# Fitting a nanobody to a bacterial DNA-binding protein

The site on this DNA-binding protein from Enterobacterales posed a mixed chemical problem. Its strands offered exposed backbone and nonpolar patches among charged residues, while a helical stretch was rich in asparagine. A binder had to cover the greasy parts without stranding polar groups away from water.

Target sequence: MANYGLFVKGKMLGARQRPKVNGQGYYNEIGVGLEIPDGFGGTKSDQVIIRVSQSLVNAGLMNQANSFVGKLVQIPVYVRAWSMEGRDGVTYNLSNDAAITEIKG

Starting nanobody: QVQLQESGGGLVQPGGSLRLSCAASGSISSGDIVGWYRQVPGKERELVATILPSGGTGFADSARGRFTISRGNAKNTVYLQMNNLKPEDTAVYYCWSKDGEGFGAGTWGQGTQVTVSS

Co-folded model of the target and the binder:
């Protein structure tokens, strides 16, 4: 597991597969729920969507995510920026050496 | 709102086989993620097997190599084939499903007892 880079820490929401718009294949994604301070001693909910490469799907990362639903996890990610036809955004991606690590309190 | 019903549980000797079925009152579409979980009294439910809309599967370490999961021809049924059963596999087995395109909580079945006794 890499000691450097970006990590998402939060509650595992599980895995999902969204069909691609062209009907050829799936976007493979895991979700992590965040609780962000609201400034008044409480929190508000948010989530991060993390893309999973096909090689990691084949290695079982989607199923591993489903087994951690509801647990606090730490997930190594990298960010890719994209730009297409006047639109831009970012994608969070599960790192190739990833392990989903449960964090015990 | 979908209701799930498991069947196929029962008593079996160690080394034996059982096939569990999960049937939906509505539809378990090929677009759903479906899983089998099991629970021993006093412990949390644990994942046994999952099948994804793409057909990809996953298994807990305790099940890998002994169990398989598949969708039925009508796509309203999911099967868990359990081979080389061990006393440690004794549990209530639950079917679980959710919309494959979302993250929601999913839906649980009522459970079917599997007992592996020497």
């Amino acid at each position: 597991m890499a000691n450097y880079g970006l990590f998402v820490k939060g509650k595992m929401l599980g895995a999902r597969q969204r069909p691609k718009v062209n009907g050829q294949g799936y976007y493979n994604e895991i979700g992590v729920g965040l609780e962000i301070p609201d400034g008044f001693g409480g929190t508000k909910s948010d989530q991060v969507i993390i893309r999973v490469s096909q090689s990691l799907v084949n290695a079982g990362l989607m199923n591993q995510a489903n087994s951690f639903v509801g647990k606090l996890v730490q997930i190594p990610v990298y960010v890719r920026a994209w730009s297409m036809e006047g639109r831009d955004g970012v994608t969070y991606n599960l790192s190739n050496d990833a392990a989903i690590t449960e964090i015990k309190g | 709102q979908v209701q799930l019903q498991e069947s196929g549980g029962g008593l079996v000797q160690p080394g034996g086989s059982l096939r569990l079925s999960c049937a939906a009152s509505g539809s378990i579409s090929s677009g759903d993620i479906v899983g089998w979980y099991r629970q021993v009294p006093g412990k949390e439910r644990e994942l046994v097997a999952t099948i994804l809309p793409s057909g990809g599967t996953g298994f807990a370490d305790s099940a890998r190599g002994r169990f398989t999961i598949s969708r039925g021809n009508a796509k309203n049924t999911v099967y868990l084939q359990m081979n080389n059963l061990k006393p440690e596999d004794t549990a209530v087995y639950y079917c679980w499903s959710k919309d494959g395109e979302g993250f929601g909580a999913g839906t649980w079945g009522q459970g079917t007892q599997v007992t592996v006794s020497s």

Every structure here was modelled and every binding outcome predicted, with nothing measured.

The starting nanobody, the first running best, engaged mainly through two loops. CDR2 met target Q17, Y26, M62 and N63, while CDR3 followed the target strand from L13 to P19.

## 1. Positions 54 and 102

Mutating S to G at position 54 and G to A at position 102 gave a large predicted loss. In CDR2, S54 had hydrogen-bonded to target Q17 and rested against target Y26, whereas G102 in CDR3 only grazed the target. The mutant could not be placed reliably. Losing the serine hydroxyl was a plausible cause, though the pairing left this unproven.

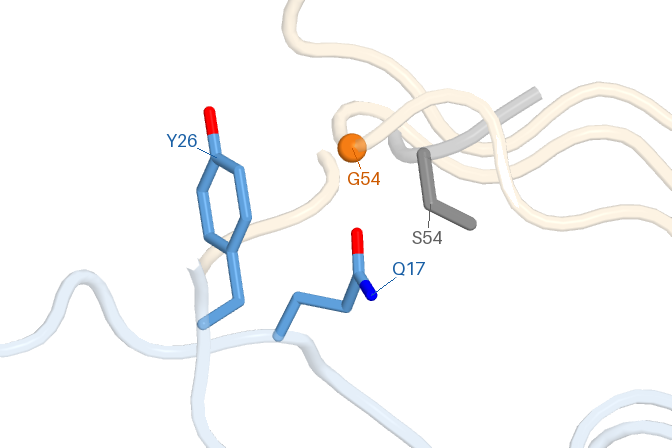
S to G at position 54, with the old side chain gray, the new one orange, and target Q17 and Y26 blue. Throughout, dashed lines are the polar contacts of just the one model drawn; some don't hold up in repeat predictions, and the text doesn't count them.

## 2. Position 101

With E to D at position 101, predicted affinity held steady, and the running best stayed. This CDR3 glutamate had leaned on target P19, while the shorter aspartate only skimmed target R16 through P19. The proline contact apparently contributed little.

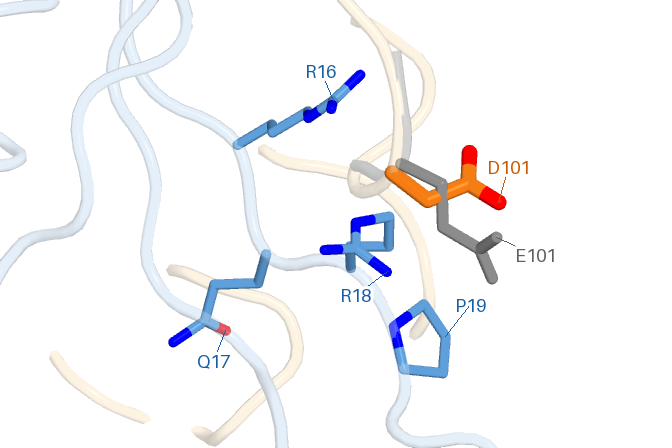
E to D at position 101, beside target R16, Q17, R18 and P19.

## 3. Position 59

The mutant with F to L at position 59 ranked about the same and was not kept. The CDR2 phenylalanine had no lasting contact, and leucine merely brushed target N58, so little was at stake in this pose.

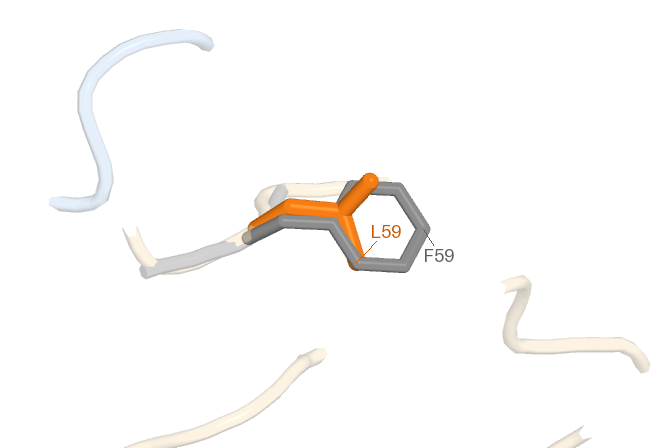
F to L at position 59, with the old binder overlaid on the new pose and no target residue near enough to draw.

## 4. Positions 52 and 54

Predicted affinity fell sharply with L to F at position 52 and S to G at position 54. Binder L52 had sat against target Q17 and M62, near the hydrogen bonds of binder S54. No dependable pose emerged. Sharing glycine 54 with the first mutant cast suspicion on that mutation without isolating it.

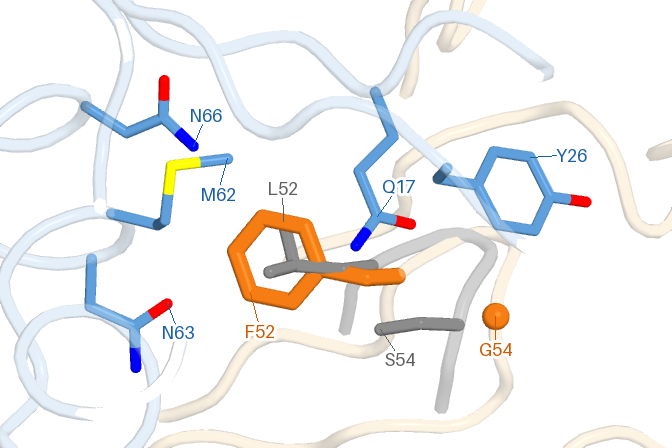
L to F at position 52 and S to G at position 54, with target Q17, Y26, M62, N63 and N66.

## 5. Position 58

Changing G to A at position 58 was predicted to strengthen binding, and this mutant became the running best. Glycine had made no stable contact, but alanine lightly met target V57, N58, G60 and N63, while binder L52 lost target M62. The added methyl may have filled a little space beside the helix or steadied CDR2.

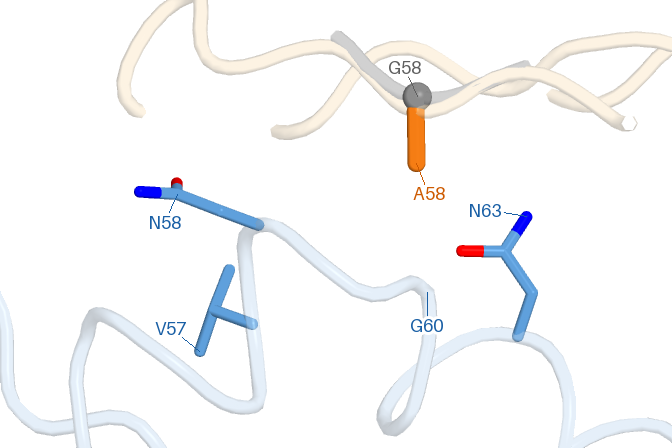
G to A at position 58 near target V57, N58, G60 and N63, with the old binder overlaid on the new pose.

## 6. Positions 100 and 104

Together, G to A at position 100 and G to R at position 104 ranked worse. In CDR3, A100 preserved the backbone hydrogen bond to target Q17, but R104 lost the one to target L13. A new contact between binder E101 and target R18 did not compensate. Glycine 104 may have permitted a backbone shape that arginine disfavored.

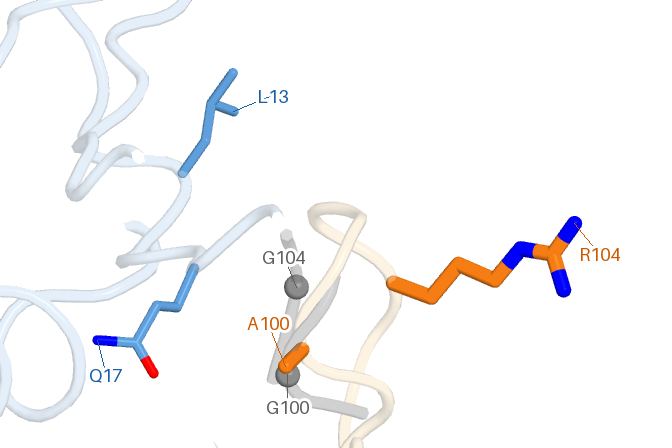
G to A at position 100 and G to R at position 104, with target L13 and Q17.

## 7. Positions 56 and 102

G to S at position 56 with G to L at position 102 brought a predicted gain, and both were carried forward. Previously unengaged, binder position 56 now hydrogen-bonded to target Q54. L102, like the glycine before it, only grazed target A15 and R16. The new bond could have helped, but so could reduced flexibility in either loop.

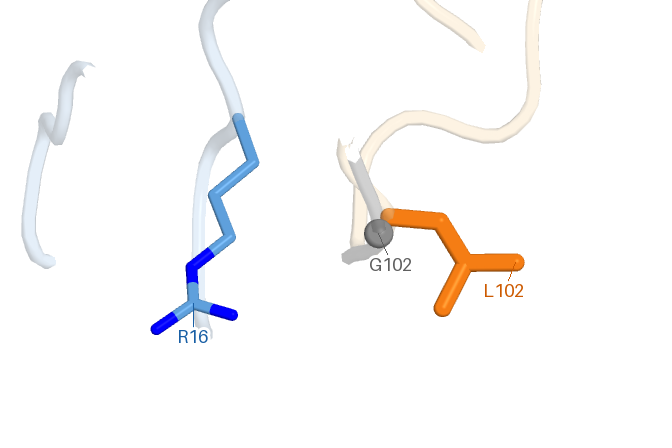
G to L at position 102, beside target R16.

## 8. Positions 102 and 105

Reverting L to G at position 102 while mutating A to L at position 105 left predicted affinity about level, so neither was adopted. Position 102 remained marginal, and L105 firmed up a faint contact with target V69. Either both mutations mattered little or their effects cancelled.

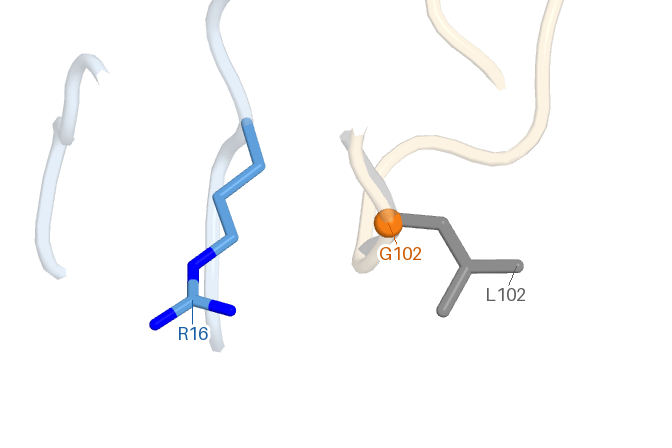
L to G at position 102, beside target R16.

## 9. Positions 52 and 53

The mutant combining L to I at position 52 and P to Y at position 53 ranked far worse. Position 52 moved from target Q17 to target N58 and N63. Proline had rested on target Q17 and Y26, whereas tyrosine reached across Q17, M62 and N63 and hydrogen-bonded to the target's N66 and A15 backbone.

Meanwhile, binder S54 lost its bonds to target Q17, and binder Y37 its bond to target N63. The new contacts seemed to have displaced more valuable ones.

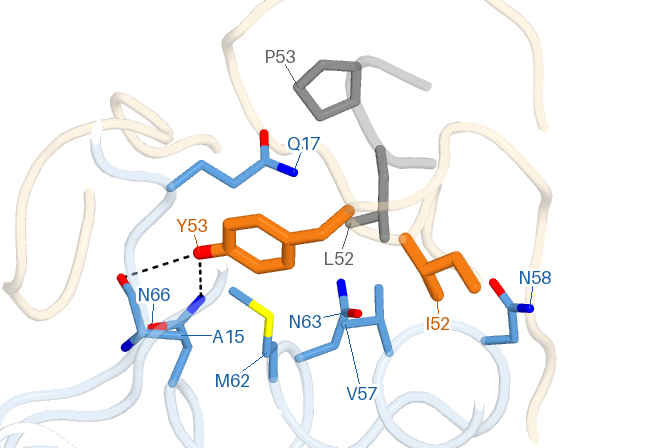
P to Y at position 53 and L to I at position 52 near target A15, Q17, N58, N63 and N66, with the old binder overlaid on the new pose.

## 10. Positions 32 and 101

D to N at position 32 and E to S at position 101 made no clear difference to the ranking and were dropped. Position 32 in CDR1 stayed out of contact, while S101 gave up target P19. Binder K98 traded close packing for a hydrogen bond at target N66, perhaps offsetting the bond that binder T50 lost to target N63.

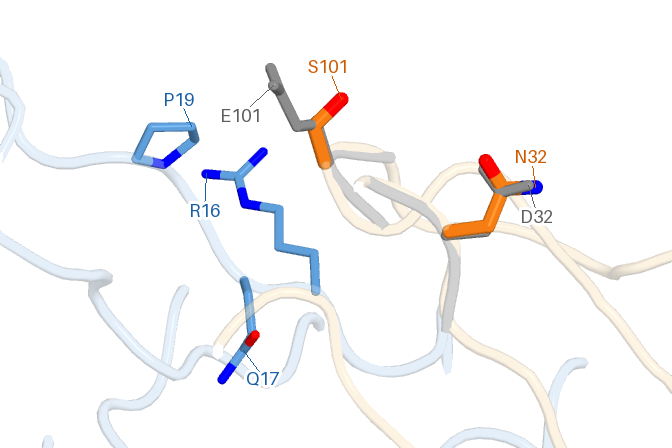
E to S at position 101 and D to N at position 32, with target R16, Q17 and P19.

## 11. Positions 100 and 103

Mutating G to L at position 100 and F to D at position 103 was predicted to weaken binding greatly. G100 had paired with the backbone of target Q17, and F103 had covered target L13 through R16, E29 through G31, and I49. The mutant found no convincing placement. Aspartate probably suited this partly nonpolar patch poorly, especially near acidic target E29, though leucine could also have crowded the backbone pairing.

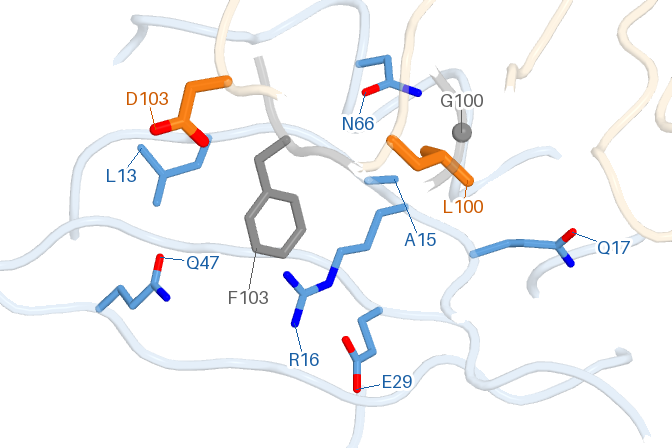
F to D at position 103 and G to L at position 100, overlaid on the earlier design's pose near target L13, A15, R16, Q17 and E29.

## 12. Position 52

On its own, L to Q at position 52 caused a large predicted loss. Glutamine still lay against target Q17, but binder T50 lost its hydrogen bond to target N63. That bond had also vanished in mutant 10 without a net penalty, so the likelier cost was a polar amide in a spot suited to a hydrocarbon.

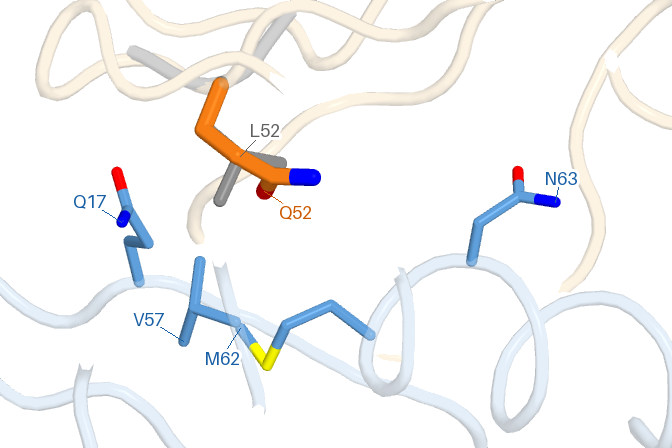
L to Q at position 52, with target Q17, V57, M62 and N63.

## 13. Positions 52 and 56

Predicted affinity rose with L to F at position 52 and S to P at position 56, giving a new running best. F52 kept target Q17 and added the nonpolar target residues V57 and M62, while binder F59 settled against target N58, A59 and G60. Position 56 lost its bond to target Q54, and binder Y37 its bond to target N63. Broader packing plausibly outweighed those bonds, although proline's rigidity may have contributed.

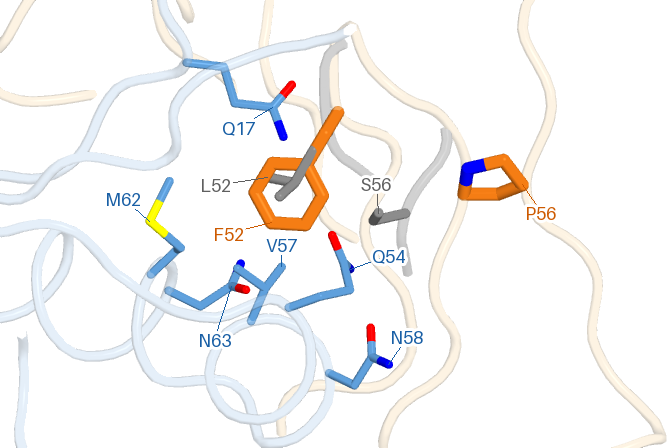
L to F at position 52 and S to P at position 56, with target Q17, Q54, V57 and M62.

## 14. Positions 54 and 57

After S to V at position 54 and T to I at position 57, predicted affinity decreased steeply. Valine retained target Y26 and the backbone bond to target Q17, but lacked serine's side-chain bond. I57 lost a faint touch on target N58. Binder P53 left target Q17 and Y26, and F52 exchanged target V57 for N63, suggesting that CDR2 had shifted. A new salt bridge from binder E44 to target K71 did not rescue it.

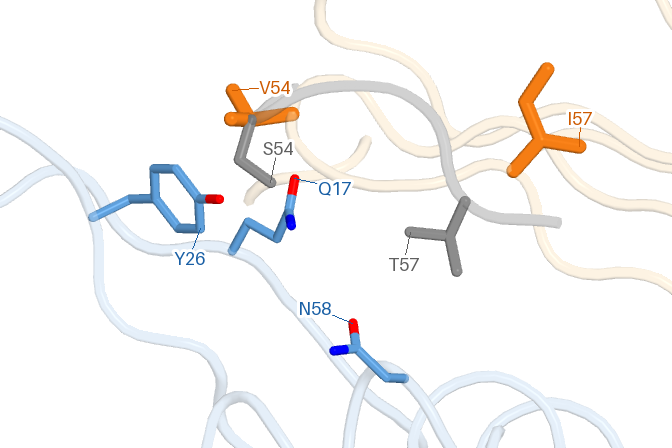
S to V at position 54 and T to I at position 57, with target Q17, Y26 and N58.

## 15. Positions 54 and 101

S to L at position 54 with E to Q at position 101 ranked far worse. Leucine contacted target G25 and Y26 but made no hydrogen bonds to target Q17, and binder F59 came away from target N58 through G60. Because Q101 kept target P19, and that position had tolerated other residues, leucine was the likelier cause.

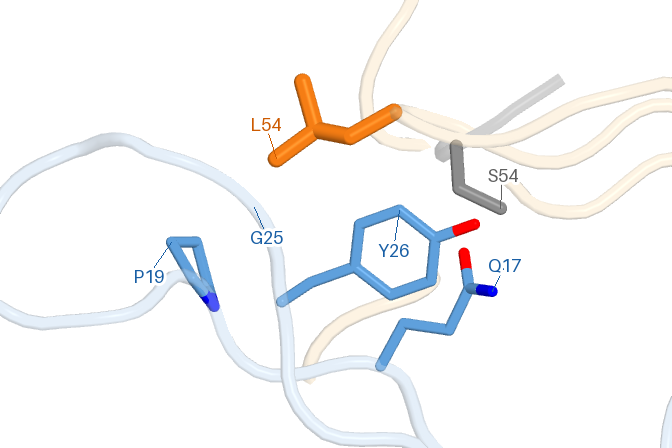
S to L at position 54, with target Q17, P19, G25 and Y26.

## 16. Position 98

The single mutation K to I at position 98 produced a large predicted loss. This CDR3 lysine had hydrogen-bonded to the backbone of target A15 and lain along target N66. Short, branched isoleucine could not offer that side-chain bond, a likely explanation, though no reliable pose was available to check it.

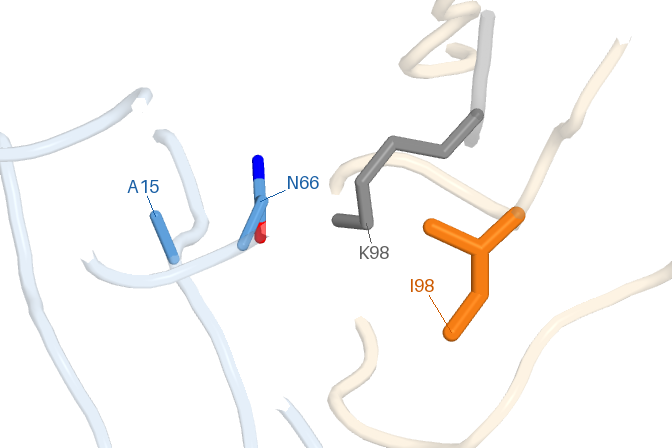
K to I at position 98, with target A15 and N66.

## What this target wanted

The overall best was mutant 13, which ranked far better than the start, with moderate confidence in its predicted interface. It carried F52, P56, A58 and L102.

Final sequence: QVQLQESGGGLVQPGGSLRLSCAASGSISSGDIVGWYRQVPGKERELVATIFPSGPTAFADSARGRFTISRGNAKNTVYLQMNNLKPEDTAVYYCWSKDGELFGAGTWGQGTQVTVSS

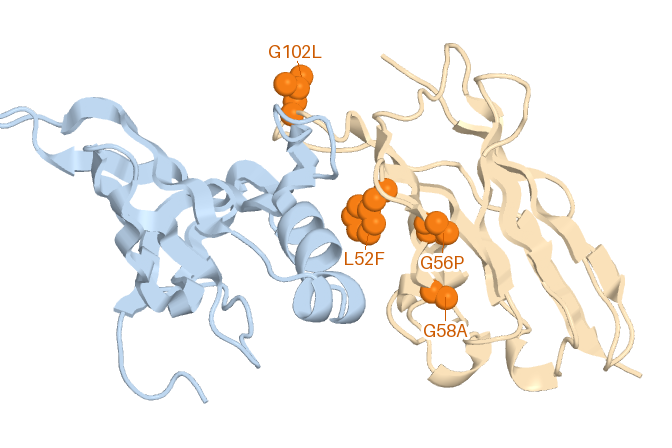
The whole final complex, with the target pale blue, the binder pale orange and side chains that differ from the start as orange spheres.

In CDR2, the predictions favored a large nonpolar side chain at 52, facing target Q17, V57 and M62, and alanine over glycine at 58. They also favored keeping P53 and a small hydrogen-bonding serine at 54, beside target Q17 and Y26. Every replacement of that serine accompanied a large predicted loss, though always with a second mutation.

In CDR3, they favored lysine at 98 reaching the target backbone, an aromatic ring at 103 covering the strands, and glycines at 100 and 104 making backbone hydrogen bonds. Position 101 was tolerant, and the separate value of P56 and L102 remained unresolved. The predictions argued against a polar residue at 52, a branched hydrocarbon at 98, probably a negative charge at 103, and any new contact bought at the expense of the hydrogen bonds to target Q17.